Refining a minibinder against an ester cyclase

The target is an ester cyclase, or possibly one domain of it. The site is a largely helical patch, bordered by loops, where hydrophobic side chains lie among polar and charged ones.

Target sequence: MTSQPESASEVRTPQKVVEEYFSRLHRREEAAFDLVAEDFINHAATPQGRTGMRQISLVLDHDLGSPEIRIHHVVAAGDLVSVHLDLVGTHTASTSPLLSAVPPTGKPLVWTFMHLFRVSNGMIAEHWACRDDLGLLVQLGAFQTPSP

The starting binder, a 93-residue miniprotein: DFFFFFFFFFDDYDEEDIEELERAFLIYQLRKLLKELMEYMVDEKDPEMYEKLKKVAENLDDMDLQELMDVMVEILLLFRKIREKKKKKKKRR

Predicted complex (target, then binder):
Amino acid sequence: MTSQPESASEVRTPQKVVEEYFSRLHRREEAAFDLVAEDFINHAATPQGRTGMRQISLVLDHDLGSPEIRIHHVVAAGDLVSVHLDLVGTHTASTSPLLSAVPPTGKPLVWTFMHLFRVSNGMIAEHWACRDDLGLLVQLGAFQTPSP
Amino acid sequence: DFFFFFFFFFDDYDEEDIEELERAFLIYQLRKLLKELMEYMVDEKDPEMYEKLKKVAENLDDMDLQELMDVMVEILLLFRKIREKKKKKKKRR
């Protein structure tokens, strides 16, 4: 959901910062990362900072064939913003750590995320996530349980 | 279960060791991506870009973590452009 353009003098709420970030990210705009603090701390992945966030986003875009970002819920409290979303795409490459050992399958996929962001000074400053990685691997036929 | 031991590995490594693992992972992935991209440039008959990509691939071992991250971003943006170009060709039919 895209908000109306605002003047530089208006301050976005934490929820609006995160919503604008995903709006710009969905449009593949580099300006999405202007909303991420240079010293951004990611608790959900190894690469840190704004550069790390940019790299993660591009890896996911590549692996999932320019996926649709489908936001289901956004809940904000103070400086924290929780986002429930799906990435809907196709398994076209396997660059990310999770997929690195799984050859590209070409299968359609839905990868569910629960993100938590902390917003500080109008920018995304911290991030946590839970990802349905097991569900993704099952969809791709890459996870096999022992026989009953 | 191997997944359960995953958390213990991060607790046992210092910051320098984690950077070396991260660097090794990036080099590994960049070699794969560059090989794929170089093959694409053969198909598109672009020998100038092929040679640029080959030189990047040959220099990966000399790059620090930040340089490797920057190269990864540049390479992935190129893949995005290629993907967008393919989509436009399909829509014009």

All structures and binding outcomes here come from computation, and none has been measured.

At the start, the binder's third helix lies along the target's helical stretch from Thr51 to His62, which includes the hydrophobic Leu58 and Val59, and reaches the target's Arg28 and Ser66. Its first helix meets the target's Thr46, His62 and the region from Thr95 to Ser100. Each step edits the best design so far and is compared with it.

Does L76M+F79S raise predicted binding? It doesn't; it lowers it sharply. Both positions are in the binder's third helix, where Leu76 rests against the target's Leu58, Val59 and His62, and Phe79 also leans on His62. The variant cannot be placed on the target with confidence, so its contacts are unknown. Methionine is more flexible than leucine and serine is far smaller than phenylalanine, so either could disturb the packing, and this step cannot divide the blame. The starting design stays.

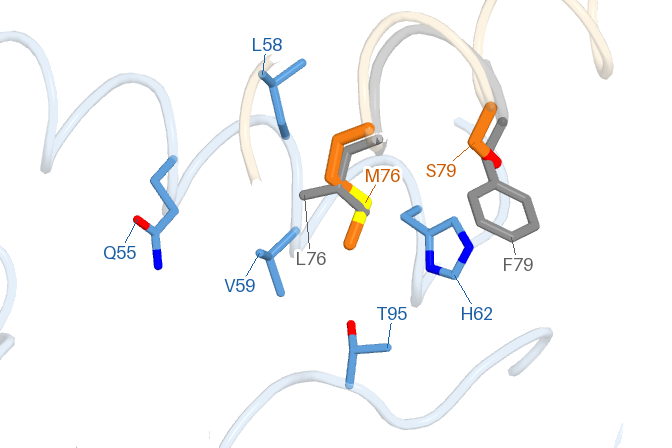
The L76M+F79S edits near the target's Leu58, Val59 and His62, with old side chains in gray, new ones in orange and target residues in blue. Dashes in these pictures mark polar contacts in a single prediction; the text follows the consensus of the predictions, so the two can differ.

Does the F7Y variant hold on to the target more tightly? Seemingly not; its predicted grip stays similar. Position 7 lies in a loop near the binder's N-terminus, and neither ring makes lasting contact with the target, so the added hydroxyl has no evident partner. Phe7 is retained.

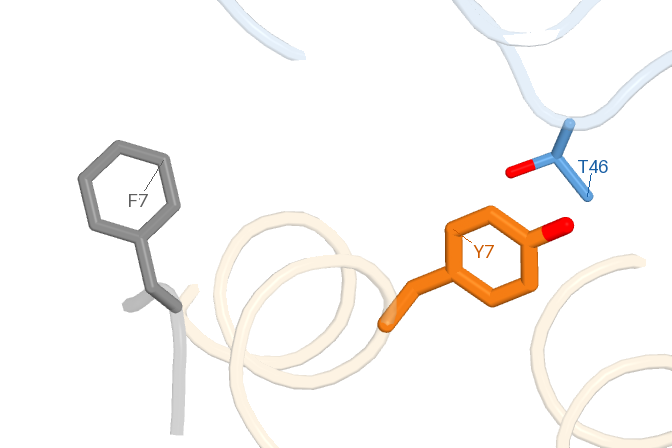
F7Y with the target's Thr46, the old binder laid onto the new pose.

What's the binding verdict on D1S+V73I? Favorable: stronger predicted binding. In the binder's third helix, Val73 sits against the target's Arg54, Gln55 and Leu58, and Ile73 keeps the same neighbors. Its extra carbon may fill the space between Leu58 and the nonpolar stems of the other side chains more fully. D1S removes a negative side chain from the binder's tip, which has no steady hold on the target before or after. Ile73 is the more plausible cause, but neither edit is tested alone. Both are carried forward.

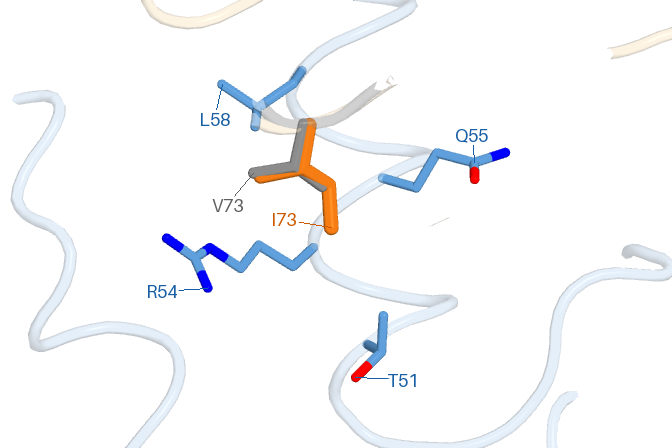
V73I among the target's Thr51, Arg54, Gln55 and Leu58.

Is binding predicted to rise with R80Y? It isn't; it falls steeply. Arg80, in the binder's third helix, forms a salt bridge with the target's Asp61 and lies against the target's Arg28, despite their shared positive charge. Tyr80 still touches Arg28 and removes that repulsion, but a neutral ring cannot form the salt bridge. The pairing with Asp61 appears to be worth much more than the nearby like charge costs. Arg80 stays.

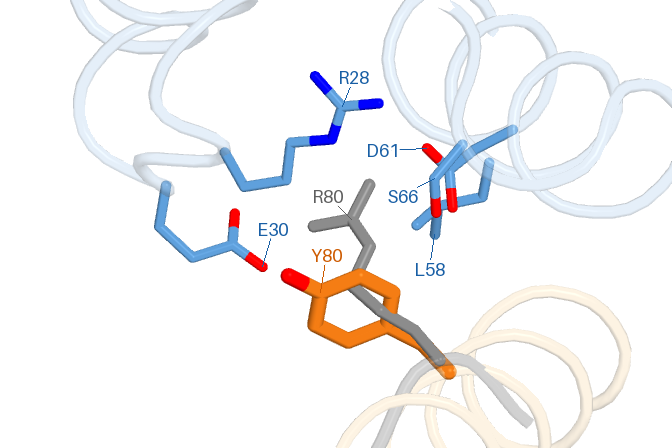
R80Y with the target's Arg28, Glu30, Leu58, Asp61 and Ser66.

Does F7Y tighten the hold now that the binder carries Ser1 and Ile73? Apparently not; the modelled grip is much the same. As before, neither phenylalanine nor tyrosine at this loop position settles against the target, and the edit is left out.

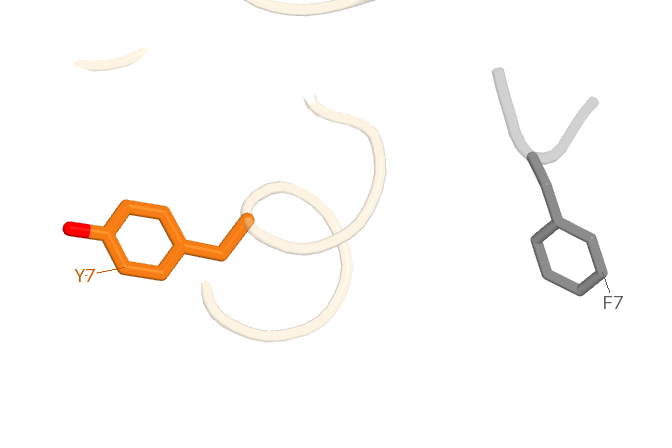
F7Y, with the old binder laid onto the new pose and no target residue near enough to draw.

What's the verdict on R83N? Indifferent: no real change in predicted binding. Arg83, a turn beyond Arg80 on the binder's third helix, makes a salt bridge with the target's Asp61 and a hydrogen bond to its Ser66. The shorter, neutral Asn83 loses both and finds nothing in their place. The contacts alone don't explain why this costs so little, though Arg80 may be enough to satisfy Asp61. Salt bridges to the same residue need not be equally valuable. The binder keeps Arg83.

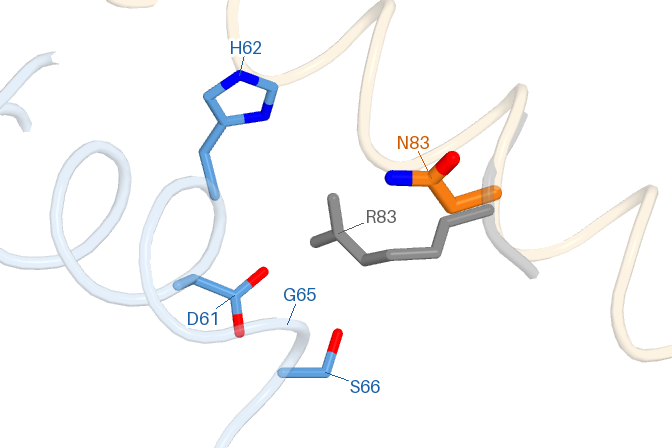
R83N beside the target's Asp61, His62, Gly65 and Ser66.

Does L76I raise computed binding? It doesn't; it lowers it greatly. With the binder's Leu76 no longer there to meet the target's Leu58, Val59 and His62, no reliable bound arrangement emerges. Isoleucine matches leucine in size and is similarly hydrophobic, but it branches next to the backbone, which changes its outline and suits a helix less well. The position seems to need a particular shape as well as a nonpolar surface. Leu76 remains.

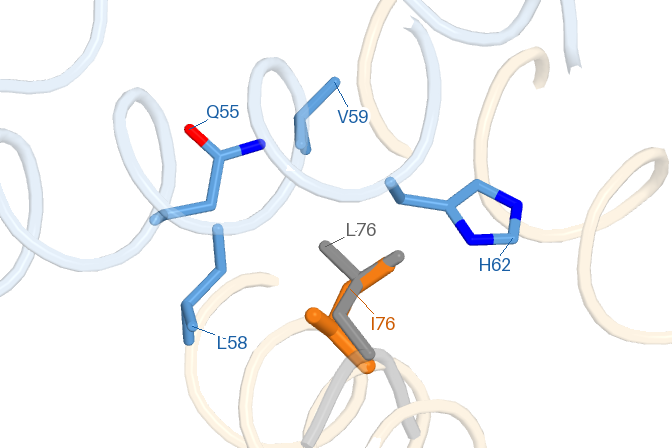
L76I facing the target's Gln55, Leu58, Val59 and His62.

Does the F25Y variant grip the target more firmly? Seemingly yes, as modelled. Phe25, in the binder's first helix, rests on the target's Pro97, a common pairing of an aromatic ring with proline. Tyr25 preserves that contact and adds a hydrogen bond to the backbone of the target's Thr95. Loops often leave backbone groups free to accept a partner, and the new hydroxyl probably helps by reaching one while the ring keeps its place. The edit joins the best design so far.

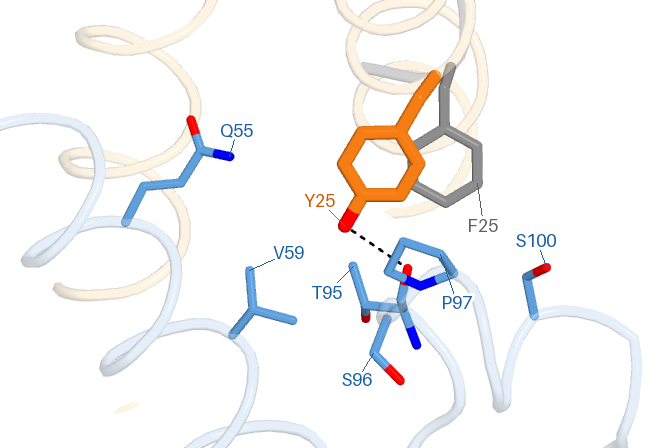
F25Y with the target's Thr95, Ser96, Pro97 and Ser100.

What's the binding verdict on L76Q? Unfavorable: much weaker predicted binding. The binder's Gln76 still meets the target's Leu58, Val59 and His62, and it adds a hydrogen bond to His62. Elsewhere, the binder's Tyr25 gains a hydrogen bond to the backbone of the target's Ser96, and its Met72 comes against the target's Val59. The extra contacts are misleading. An amide beside hydrophobic residues must give up its water, and it probably cannot match leucine's fit. Together with isoleucine, this suggests that both shape and nonpolar character count here. Leu76 is kept.

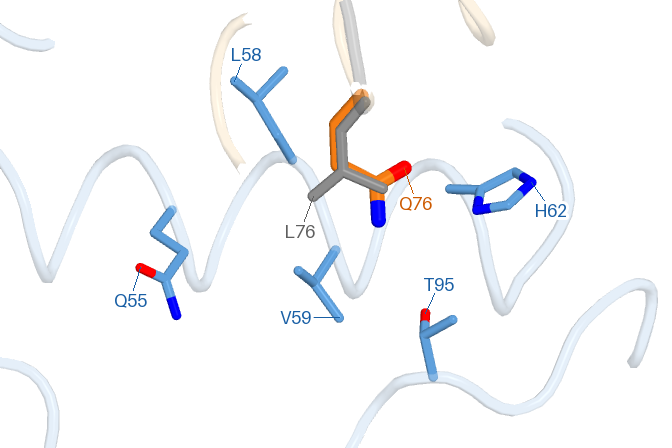
L76Q against the target's Leu58, Val59 and His62.

Does F6Y raise predicted binding? It doesn't; binding is flat. Like its neighbor at position 7, the binder's Phe6 is in the N-terminal loop and has no persistent contact with the target, and neither does Tyr6. The swap that helps at position 25 presumably does nothing here because the hydroxyl has no target group to bond with. It is not adopted.

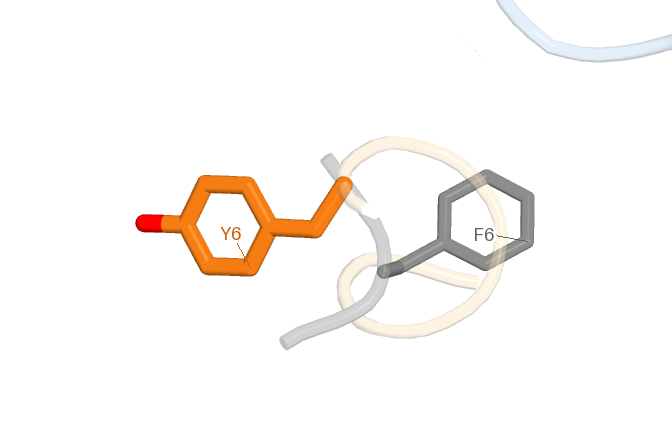
F6Y, with no target residue close enough to appear.

Does the Q29N variant hold on more tightly? Seemingly not; the expected grip stays similar. Gln29, in the binder's first helix, touches the target's Thr95 and hydrogen-bonds to its backbone. Asn29, one carbon shorter, keeps the touch but loses the bond. That bond appears to add little, perhaps because the binder's Tyr25 already engages the same residue's backbone. Gln29 stays.

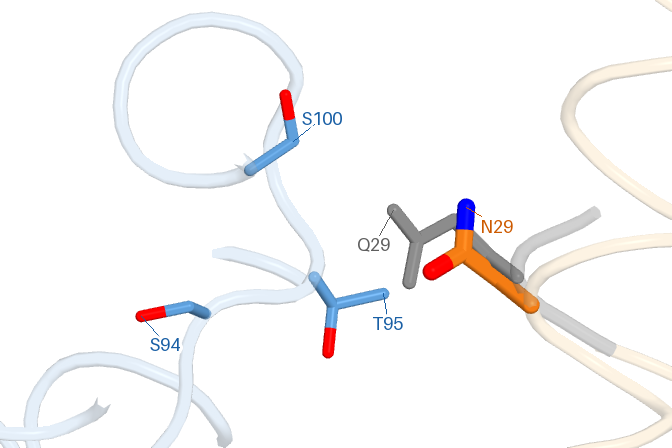
Q29N near the target's Ser94, Thr95 and Ser100.

What's the verdict on L77I? Indifferent: predicted binding hardly moves. Leu77, in the binder's third helix, lies against the target's Leu58, and Ile77 does the same. This is the very substitution that is so costly one position earlier. Position 77 meets only Leu58, whereas position 76 must also fit Val59 and His62, which may be why shape matters less here. The binder keeps Leu77.

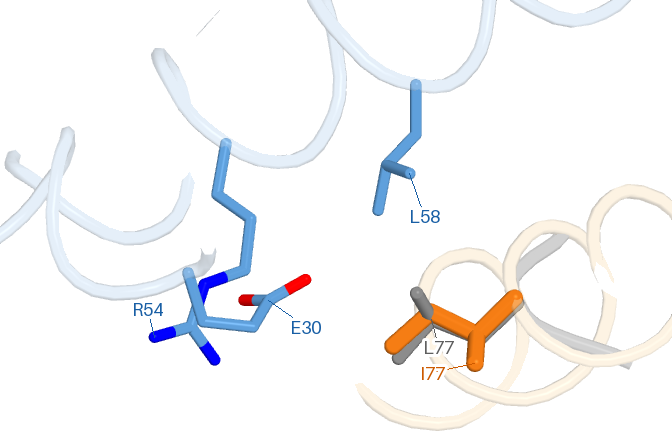
L77I with the target's Glu30, Arg54 and Leu58.

Is binding predicted to rise with L33Y+L76P? It isn't; it drops a long way. In the best design so far, Leu33 of the binder's first helix only grazes the target's His62 and Thr95, while Leu76 sits against the target's Leu58, Val59 and His62. The variant's position on the target is too uncertain to read contacts from. Proline lacks the backbone hydrogen a helix needs and cannot reproduce leucine's shape, so it is the likelier culprit, but the bulkier Tyr33 is never tested separately. Neither edit is kept.

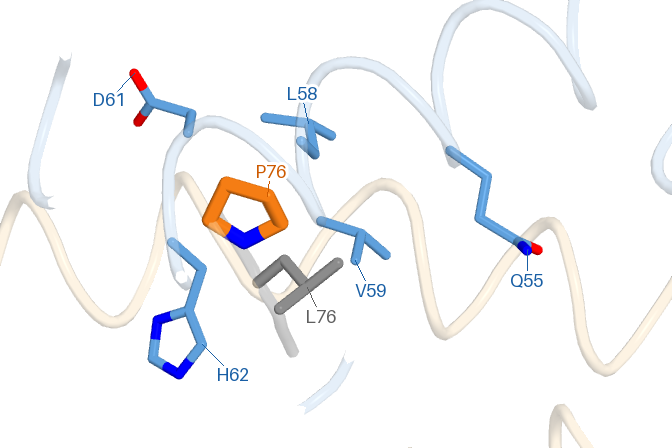
L76P near the target's Leu58, Val59 and His62, the variant laid onto the earlier design's pose.

Does the M69Q variant cling to the target more tightly? Seemingly yes, by prediction. Met69, in the binder's third helix, touches the target's Thr51. Gln69 is similar in length and keeps that contact, while its amide adds a hydrogen bond to the target's Gln55. The binder's Met72 loses its contact with Gln55, yet the variant still comes out ahead. Glutamine probably suits this spot because its partners are polar, unlike the hydrophobic pair facing position 76. The edit is carried forward.

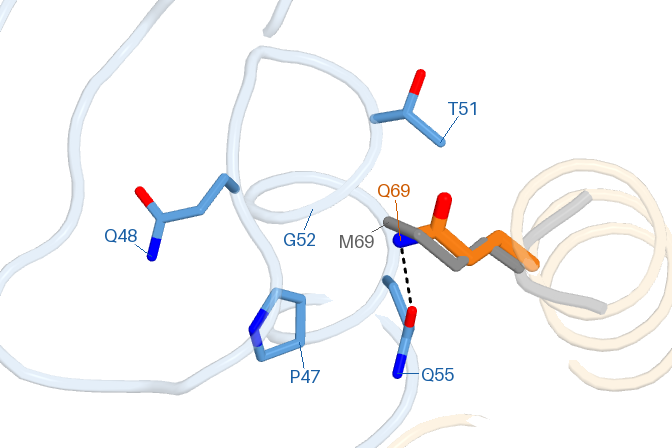
M69Q with the target's Pro47, Thr51, Gly52 and Gln55.

What's the binding verdict on L77V? Indifferent: no real change is predicted. The binder's Val77 is smaller than leucine but still reaches the target's Leu58. With leucine, isoleucine and valine all performing alike, a modest nonpolar contact seems sufficient here. Leu77 is retained.

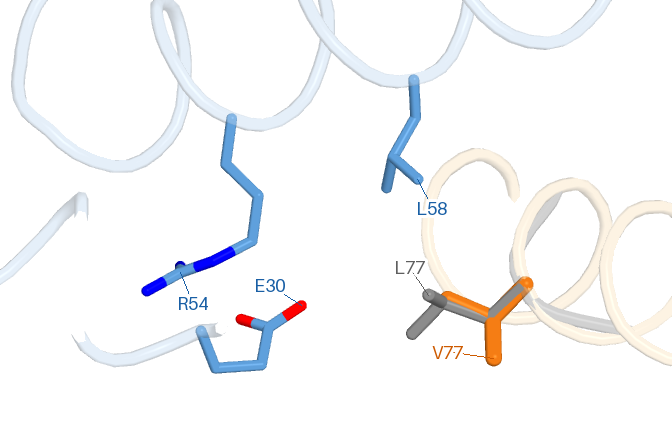
L77V beside the target's Glu30, Arg54 and Leu58.

Does R83H raise modelled binding? It doesn't; binding is level. The binder's Arg83 pairs with the target's Asp61, touches Gly65 and hydrogen-bonds to Ser66, whereas the shorter, mostly uncharged His83 maintains none of these. This agrees with the asparagine result and suggests that the contacts at this end of the interface are dispensable. Arg83 stays, since nothing is gained.

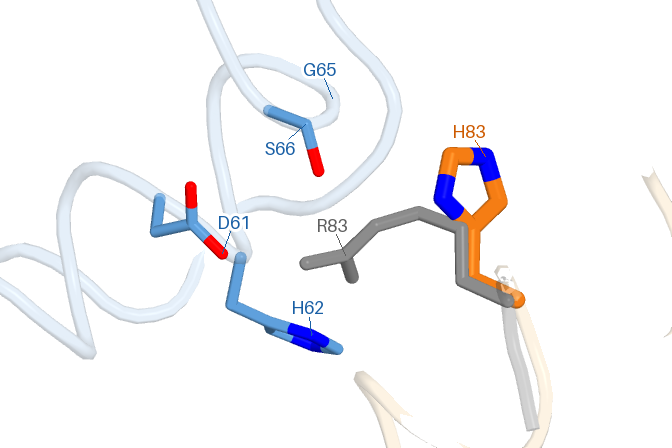
R83H with the target's Asp61, His62, Gly65 and Ser66.

Does Q29N tighten the hold in a binder that now has Gln69? Apparently not; the predicted grip is again similar. The binder's Asn29 once more stays against the target's Thr95 without glutamine's hydrogen bond to the backbone, reinforcing the idea that this bond is optional. Gln29 remains.

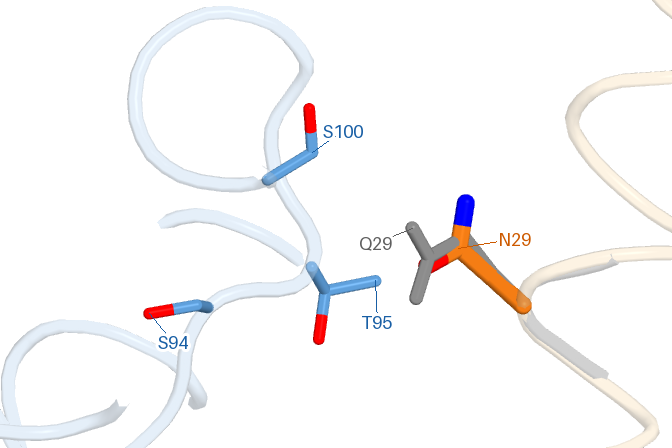
Q29N alongside the target's Ser94, Thr95 and Ser100.

The best design overall carries D1S+F25Y+M69Q+V73I. It is predicted to bind far better than the starting design, and its interface is modelled with confidence. The binder's unedited Glu22, which at first touches only the target's Thr46, also meets Pro47 and hydrogen-bonds to Gln55 in this complex.

Final sequence: SFFFFFFFFFDDYDEEDIEELERAYLIYQLRKLLKELMEYMVDEKDPEMYEKLKKVAENLDDMDLQELQDVMIEILLLFRKIREKKKKKKKRR

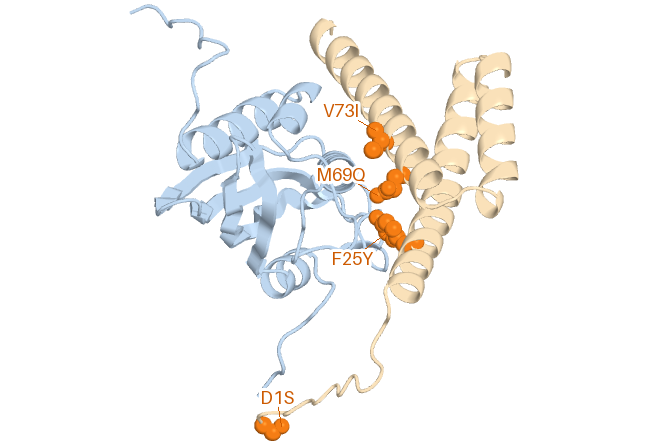
The whole final complex, with the target in pale blue, the binder in pale orange and the side chains that differ from the start as orange spheres.

What does this target want from a binder? The predictions favor a helix that sets leucine at position 76 against the target's Leu58, Val59 and His62, and arginine at position 80 to pair with the target's Asp61. They favor tyrosine at binder position 25, with its ring on the target's Pro97 and a hydrogen bond to the Thr95 backbone, and glutamine at binder position 69, facing the target's polar Thr51 and Gln55. Isoleucine at 73 is also preferred, though its benefit is only seen together with Ser1.

The predictions leave more freedom elsewhere on the binder. Position 77 accepts leucine, isoleucine or valine, position 29 accepts glutamine or asparagine, position 83 can lose its charge, and tyrosine at 6 or 7 makes no real difference. They argue against trading Arg80 for a neutral ring and, above all, against replacing Leu76, even with a side chain of the same size or one that offers an extra hydrogen bond.